# A nanobody against a flavodoxin-like domain

The binder covers a patch of a bacterial flavodoxin-like domain-containing protein where a β-strand runs beside a helical stretch, bordered by loops. All structures and binding effects here are computed predictions, not experimental findings.

Target sequence: MSNQSIKIIYASTSGNVEVVCDTVAEFLKEKGIESELFRSEQTSIDLIRENSLFLFATSTWENGTLNPFYMKLYKEMNELDLTGKRAGFIGLGDIRYEPVLFCAGLDVLKKRFTEKGGEEIHVNLKLNGDPYEFLDTVVKIWVDNFIKVLNKENDSKK

Starting nanobody: EVQLVESGGGLVQAGGSLRLSCAASGFTFENNVFTWYRQAPGKEREWVAAILDDDNITYADSVKGRFTISRDNSKNTVYLQMNSLKPEDTAVYYCNVAILYGFTVLGTYWGQGTQVTVSS

Predicted starting complex, target first:
Amino acid sequence: MSNQSIKIIYASTSGNVEVVCDTVAEFLKEKGIESELFRSEQTSIDLIRENSLFLFATSTWENGTLNPFYMKLYKEMNELDLTGKRAGFIGLGDIRYEPVLFCAGLDVLKKRFTEKGGEEIHVNLKLNGDPYEFLDTVVKIWVDNFIKVLNKENDSKK
Amino acid sequence: EVQLVESGGGLVQAGGSLRLSCAASGFTFENNVFTWYRQAPGKEREWVAAILDDDNITYADSVKGRFTISRDNSKNTVYLQMNSLKPEDTAVYYCNVAILYGFTVLGTYWGQGTQVTVSS
Repeated sequence: MSNQSIKIIYASTSGNVEVVCDTVAEFLKEKGIESELFRSEQTSIDLIRENSLFLFATSTWENGTLNPFYMKLYKEMNELDLTGKRAGFIGLGDIRYEPVLFCAGLDVLKKRFTEKGGEEIHVNLKLNGDPYEFLDTVVKIWVDNFIKVLNKENDSKK
Repeated sequence: EVQLVESGGGLVQAGGSLRLSCAASGFTFENNVFTWYRQAPGKEREWVAAILDDDNITYADSVKGRFTISRDNSKNTVYLQMNSLKPEDTAVYYCNVAILYGFTVLGTYWGQGTQVTVSS
């Protein structure tokens, strides 16, 4: 049984999602967990097909839509059976301007993943506004809890 | 209405101790992360310590081992015990709360700050 690294696949337009994902990867490394970061628009669907543990991260576009940088993978997922794959989900949005649609782009991606048989593990991380104040606080605590959930699931495979 | 009121600041000699308090009112949600920030003259505001609960506490490297954050949920009050104070700890200290639903940040609120001055 291999200890597969976490594949972090993200769509970042302004760089804020990338900063959050870089920070998450650093906190995972501090806990001895390997991860790799991939831009969604540069990622082959084979990465998803050949691996089992993911973090998906995206901002929400105007009108609550999926970030276009994720559209290729989103469409390709429709042709897969994602049974046995597990993922955490990270979203950035701004509740002041689109409260009904807050992080709706993440929810679009998550819905496809789970409809195709994938398992959502751990509560989503959803950040409102500028992420920099949350990196060492809310994000770090979220990562620590994600690791606890992951360890419990891995222990159940013994 | 959410309100945060800091207290406990003052002038102290290097090596001394202070205890800051942040009295919170206007919310009773199950998940909130309290953070102490500080801002020294001419510098950007920086994170110092954060607490969700007794099992979820984090510290900035510069204060780890010297400062202890805690909360008393029966009083809706968060504390920062500051020991072995150094002149570089001189700053206005701010209490912040991030109100969460799960790990969705719904909003943040700030207190007015309390001055801590550490003389050499």

Residues are numbered sequentially along each chain, not by an antibody scheme. At the start, CDR1 and CDR2 cover the target around Thr137, Val138 and Ile141, while CDR3 pairs with the strand at Lys126. Each variant is compared with the parent sequence, the best design so far.

## The surface around target Thr137 and Val138

What is the predicted effect of Leu100→Met/Tyr101→Arg on complex formation?

Result: Complex formation is predicted to be favoured, and both mutations are kept. Binder Leu100 has no steady contact, whereas Met100 reaches target Val138. Position 101 makes no lasting contact either way. The flexible, nonpolar methionine plausibly supplies the gain, but neither mutation is tested alone.

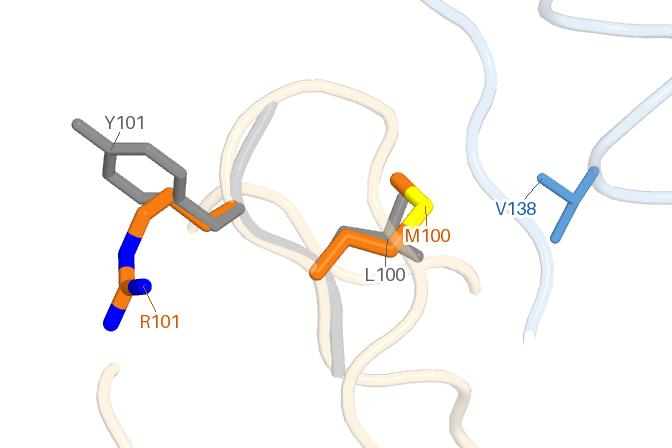
Leu100→Met/Tyr101→Arg near target Val138, with old side chains gray, new ones orange and target residues blue. These views use one predicted model apiece and draw its polar contacts as dashes; the text counts only contacts that most of the models share.

What is Ala50→Ile likely to do to binding?

Result: It is predicted to weaken binding greatly, so the parent sequence stays. Binder Ala50 rests against target Thr137. Isoleucine adds target Ile141, but binder Tyr37 loses its hydrogen bond to the backbone of target Glu133. The branched side chain may crowd a space suited to a methyl group.

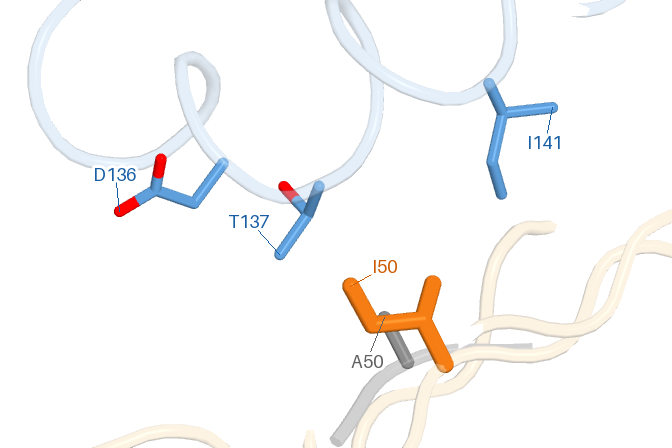
Ala50→Ile beside target Asp136, Thr137 and Ile141.

Should Ala98→Val be a concern for binding?

Result: No, binding is expected to improve, and Val98 is carried forward. Alanine only grazes target Phe134 and Val138, while valine sits against both, probably filling a small hydrophobic gap. Nearby, binder Val105 trades target Val138 for Asn128, and binder Thr108 eases away from Phe134.

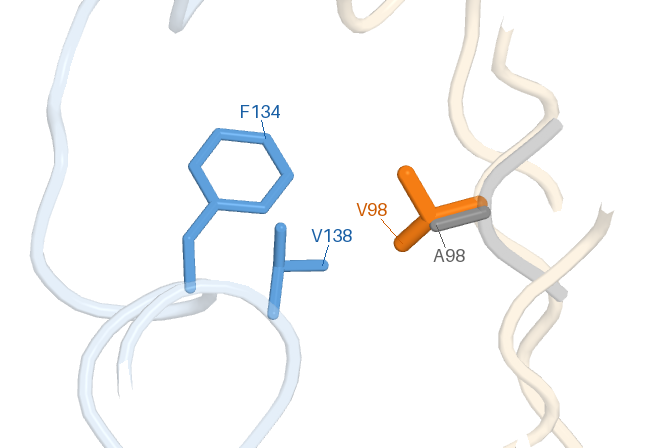
Ala98→Val with target Phe134 and Val138.

## The target strand and the neighbouring helix

How is Thr58→Ser/Phe103→Tyr predicted to affect complex formation?

Result: It is strongly disfavoured in the prediction, and the variant is dropped. Binder Ser58 still meets target Lys140. Tyr103 keeps target Val123, Leu125 and Trp142 but loses Val138 and Ile141, and binder Tyr37, Ala50 and Val105 also lose contacts. A hydroxyl may suit this nonpolar pocket poorly, though the serine could contribute.

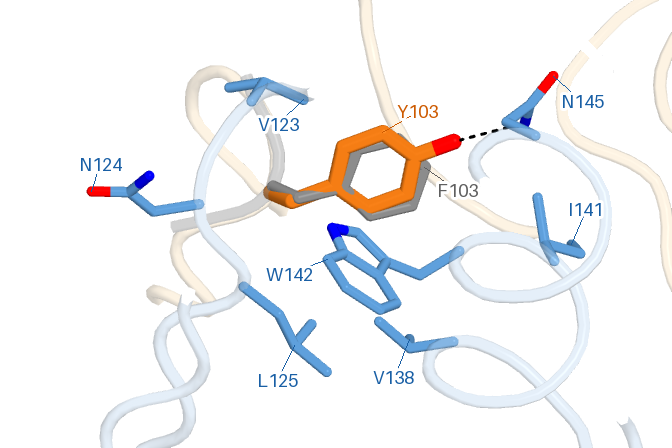
Phe103→Tyr among target Val123, Leu125, Val138, Ile141 and Trp142.

What should Thr35→Ser/Thr58→Ser/Gly102→Val/Thr108→Glu do to binding?

Result: Predicted binding falls sharply, and the parent sequence stands. Binder Val102 gains target Val123, but Ser35 only brushes target Thr137, and Met100 leaves target Val138. Binder Glu108 contacts target Phe134 while lying close to the likewise negative Glu133. Repulsion and looser packing may both matter.

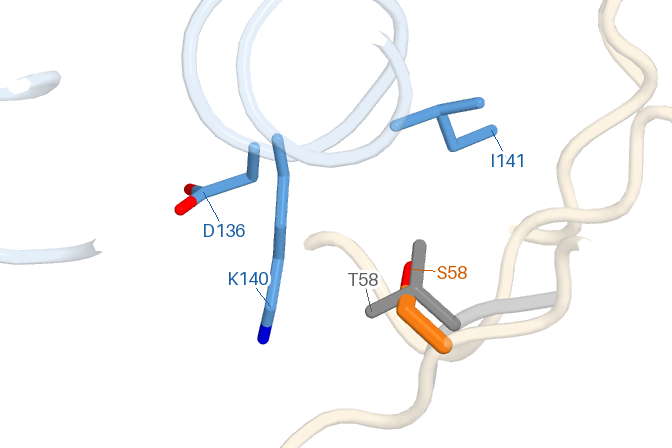
Thr58→Ser near target Asp136, Lys140 and Ile141.

Is there reason to worry about Asp55→Glu/Gly102→Asp/Phe103→Leu/Val105→Trp?

Result: Yes, binding is predicted to be far worse, and nothing is kept. The nanobody shifts. Its Leu103 has no steady contact, Trp105 lies against target Ile95, and both positions lose their backbone hydrogen bonds to target Lys126. Binder Asp102 also approaches a like charge, target Glu120. Together the mutations appear to undo the strand pairing.

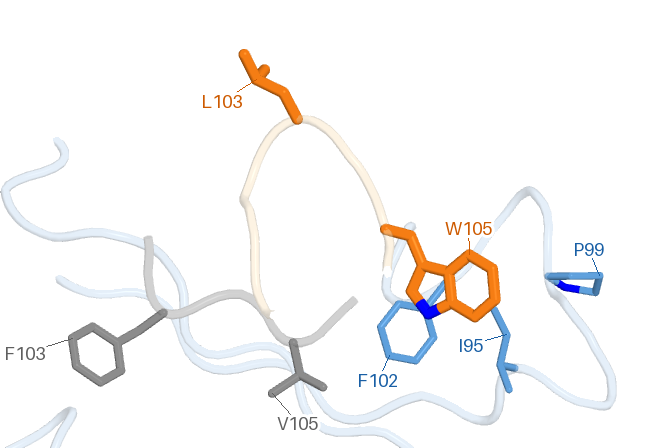
Phe103→Leu/Val105→Trp near target Ile95, Pro99 and Phe102, with the old binder overlaid on the new pose.

What does Asn31→Gly/Val33→Leu/Thr58→Ile/Gly107→Ala mean for complex formation?

Result: The prediction favours the complex, and all four mutations join the parent sequence. Binder Leu33 adds target Thr137 to Val138 and Ile141, while Ile58 adds Thr137 and Ile141 to Lys140. Positions 31 and 107 have no steady contact before or after. Broader nonpolar coverage may outweigh what is given up: binder Thr35 and Ala50 leave Thr137, and Tyr37 loses its hydrogen bond.

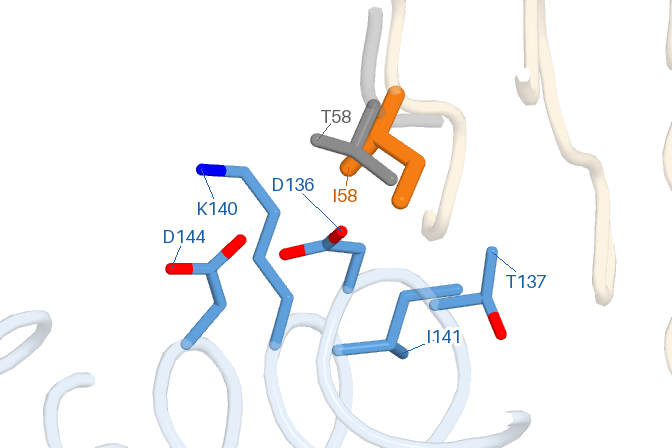
Thr58→Ile with target Thr137, Lys140 and Ile141.

## CDR3 along the strand, CDR2 on the helix

What is Phe103→Gln/Val105→Asn likely to do to binding?

Result: Modelled binding drops steeply, so neither is kept. Binder Gln103 retains only target Val123, losing Leu125, Ile141, Trp142 and the backbone bond to Lys126. Asn105 keeps its own Lys126 bond but leaves target Leu127, Asn128, Phe134 and Val138. Polar amides seem poor partners for this largely hydrophobic groove.

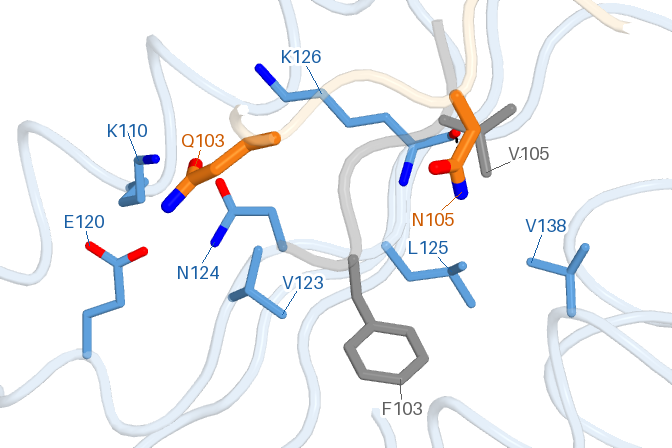
Phe103→Gln/Val105→Asn near target Val123, Leu125 and Lys126, with the old binder overlaid on the new pose.

Should Val98→Ile/Phe103→Ile/Thr104→Lys/Leu106→Met be a concern?

Result: Yes, the prediction is far worse, and the parent sequence stays. In the parent, these residues touch both the target's strand and its helical stretch. The variant cannot be placed reliably, so its contacts offer no explanation.

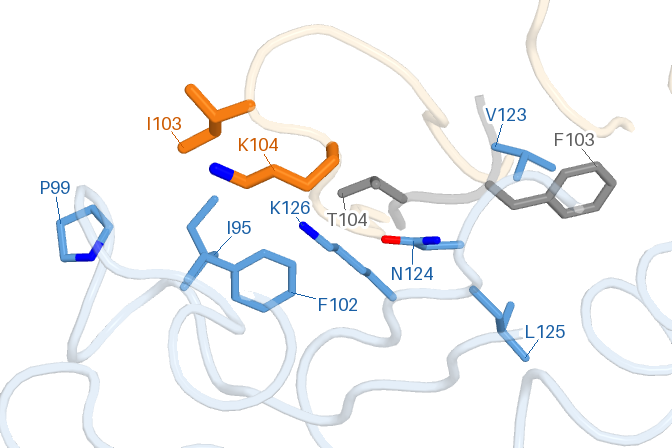
Phe103→Ile/Thr104→Lys overlaid on the parent's pose, near target Phe102, Val123, Leu125 and Lys126.

What is the predicted effect of Asn56→Trp/Val105→Asn on complex formation?

Result: It is predicted to be heavily disfavoured, and both mutations are dropped. Binder Trp56 touches target Asn145 but loses the hydrogen bond to it, along with the Ile141 contact. Asn105 hydrogen-bonds to target Asn128 while giving up Leu127, Val138 and the Lys126 backbone bond. The new polar contacts apparently fail to compensate.

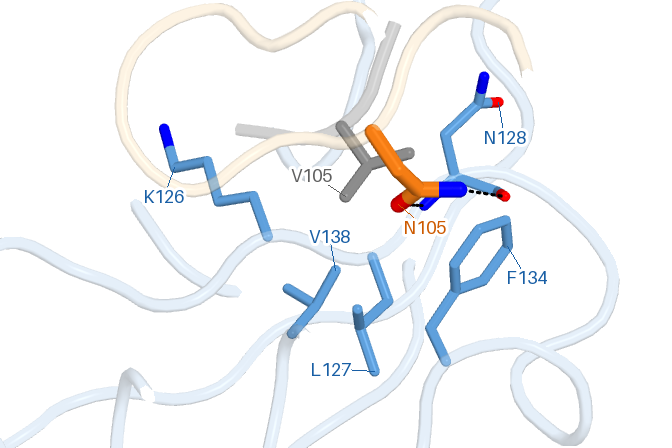
Val105→Asn with target Lys126, Leu127, Asn128, Phe134 and Val138.

How is binding likely to respond to Ile58→Glu/Met100→Trp/Phe103→Trp/Thr104→Asp?

Result: It is expected to weaken greatly, and the variant is set aside. Two acids and two bulky rings replace residues that all lie against the target. No dependable pose emerges, so charge and crowding remain guesses.

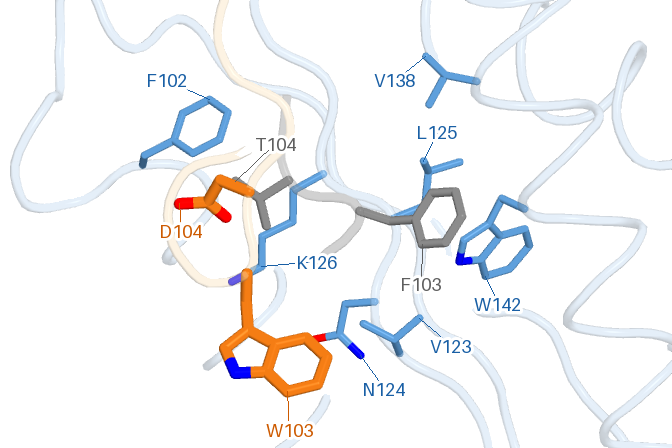
Phe103→Trp/Thr104→Asp overlaid on the parent's pose, near target Phe102, Leu125, Lys126 and Trp142.

## Around target Lys140, Ile141 and Asn145

Is Ile58→Ser anything to worry about?

Result: Yes, binding is predicted to worsen, so Ile58 stays. Serine keeps target Lys140 but loses Thr137 and Ile141, although binder Thr35 regains Thr137. This single mutation suggests that isoleucine's nonpolar reach across the helix is useful.

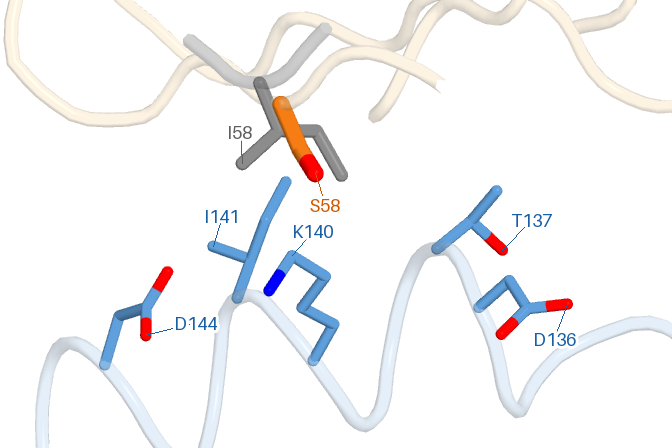
Ile58→Ser with target Thr137, Lys140 and Ile141.

How is Ile58→Val/Phe103→Gly predicted to affect complex formation?

Result: It is predicted to be disfavoured, and the parent sequence remains. Binder Val58 loses target Thr137. Gly103 keeps the backbone bond to target Lys126 but empties the pocket, while binder Ala50 and Leu52 gain contacts. The setback is smaller than in the other variants at 103. An absent side chain may be easier to accommodate than a mismatched one, but accompanying mutations cloud the comparison.

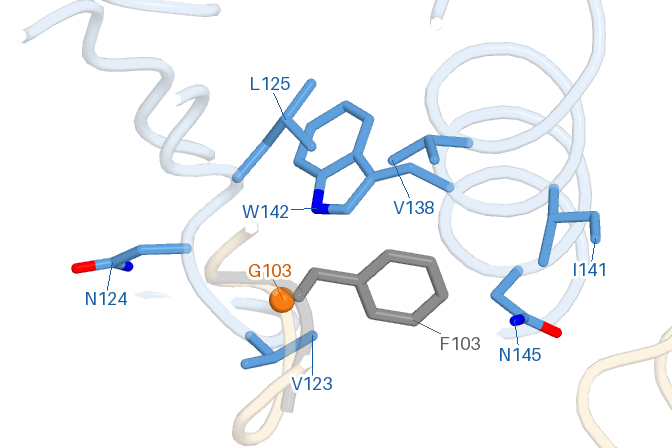
Phe103→Gly among target Val123, Leu125, Ile141 and Trp142.

What is Ile58→Gly/Val105→Leu likely to do to binding?

Result: Computed binding is much weaker, and neither is kept. Binder Gly58 has no steady contact, while Leu105 retains valine's partners except target Asn128. Binder Leu33 also loses target Thr137, and Val98 and Met100 lose target Val138, suggesting that the loosening spreads beyond the mutated sites.

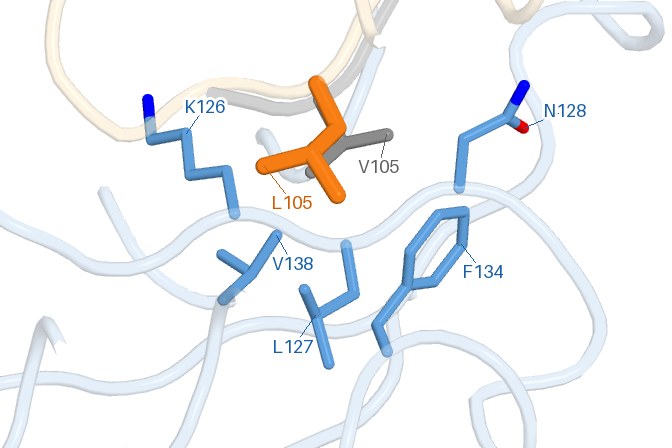
Val105→Leu with target Lys126, Leu127, Asn128, Phe134 and Val138.

Should Leu33→Gln/Asn56→Thr raise concern?

Result: Yes, binding is predicted to be far worse, and the variant is dropped. In the parent sequence, Leu33 covers target Thr137, Val138 and Ile141, and Asn56 hydrogen-bonds to target Asn145. Glutamine may be too polar for that patch, but there is no reliable pose to confirm it.

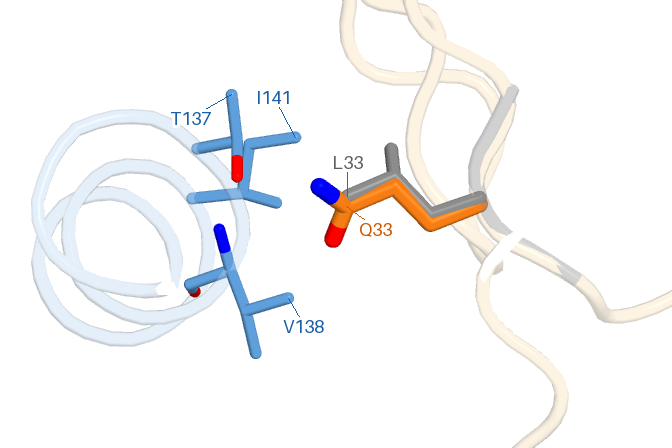
Leu33→Gln overlaid on the parent's pose, near target Thr137, Val138 and Ile141.

What does Leu33→Phe/Ile58→Asn mean for complex formation?

Result: The prediction strongly disfavours it, so the parent sequence stays. Binder Phe33 touches the same residues as leucine. Asn58 keeps target Ile141 and bonds to the Asp136 backbone but loses Thr137 and Lys140, while binder Val105 leaves target Val138. Lost packing or the ring's bulk could be responsible.

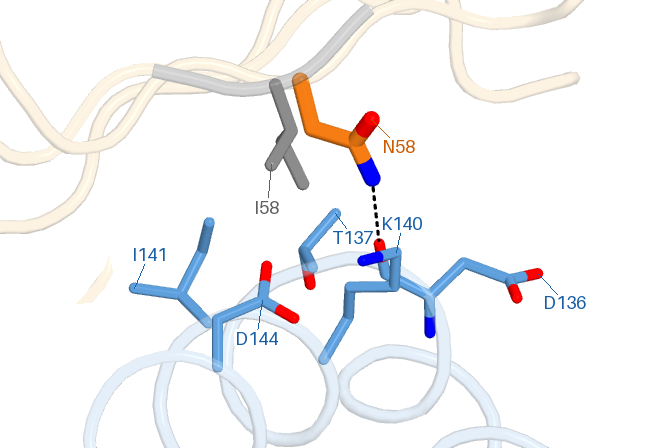
Ile58→Asn with target Asp136, Thr137, Lys140 and Ile141.

What should Asp55→Tyr/Ile58→Tyr do to binding?

Result: Binding is expected to diminish, and neither is kept. Binder position 55 loses its backbone hydrogen bond to target Lys148. Tyr58 keeps target Ile141 and hydrogen-bonds to Asp144 but leaves Thr137 and Lys140. Binder Trp47 also loses target Asp136 and Thr137, so the new bond seems a poor trade.

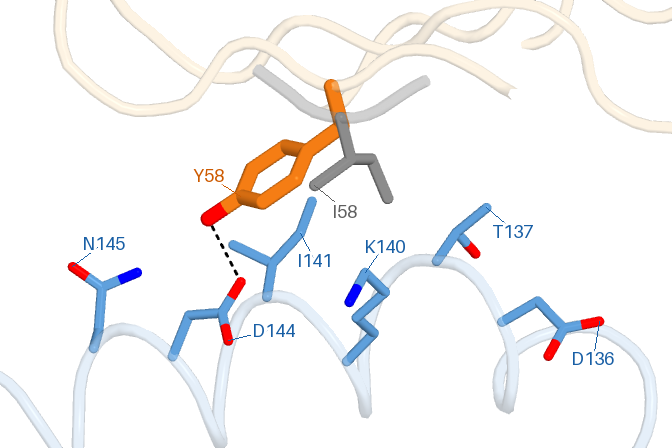
Ile58→Tyr with target Thr137, Lys140, Ile141 and Asp144.

Is there reason to worry about Leu52→Met/Asp55→Glu/Asn56→Tyr/Thr104→Lys?

Result: Yes, predicted binding is far weaker, and the parent sequence is retained. Binder Tyr56 and Lys104 keep their predecessors' partners, and Met52, like leucine, only skims the target. Glu55 loses the bond to target Lys148, and binder Val105 loses target Val138. These modest changes do not fully explain so large a drop.

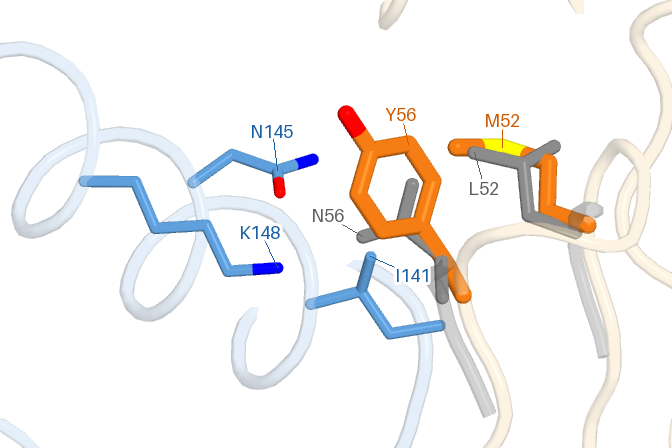
Leu52→Met/Asn56→Tyr near target Ile141, Asn145 and Lys148.

## The whole interface

The best design carries Asn31→Gly/Val33→Leu/Thr58→Ile/Ala98→Val/Leu100→Met/Tyr101→Arg/Gly107→Ala. It is predicted to bind far better than the start, and its interface is modelled with confidence.

Final nanobody: EVQLVESGGGLVQAGGSLRLSCAASGFTFEGNLFTWYRQAPGKEREWVAAILDDDNIIYADSVKGRFTISRDNSKNTVYLQMNSLKPEDTAVYYCNVVIMRGFTVLATYWGQGTQVTVSS

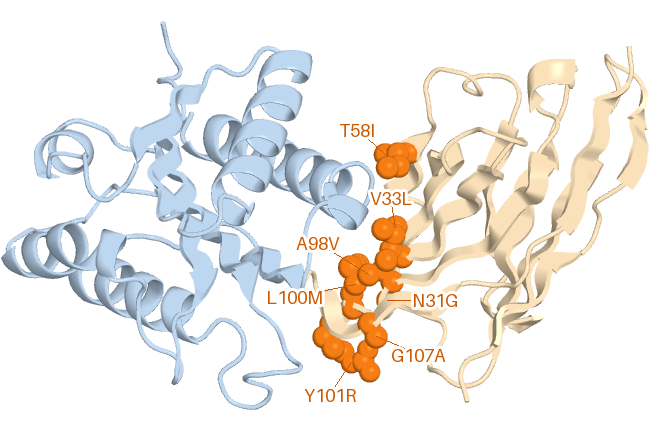
The final complex, with the target pale blue, the binder pale orange and side chains that differ from the start as orange spheres.

The predictions favour medium-sized nonpolar side chains over target Phe134, Thr137, Val138 and Ile141, supplied by binder Leu33, Ile58, Val98 and Met100. Single mutations support Val98 and Ile58, while the other two succeed only in combinations.

Along the strand, the favoured design pairs the backbones of binder Phe103 and Val105 with target Lys126. The phenyl ring lies among target Val123, Leu125, Ile141 and Trp142, and the valine against Leu127, Phe134 and Val138. At the rim, binder Trp47 and Thr104 add packing, while Asp55, Asn56 and Leu106 hydrogen-bond to target Lys148, Asn145 and Asn128, respectively.

The predictions argue against enlarging binder Ala50 to isoleucine or making position 58 small or polar. With less certainty, because the mutations come in groups, they also discourage replacing Leu33, Phe103 or Val105, placing acids near target Glu120 or Glu133, and trading nonpolar packing for a new hydrogen bond.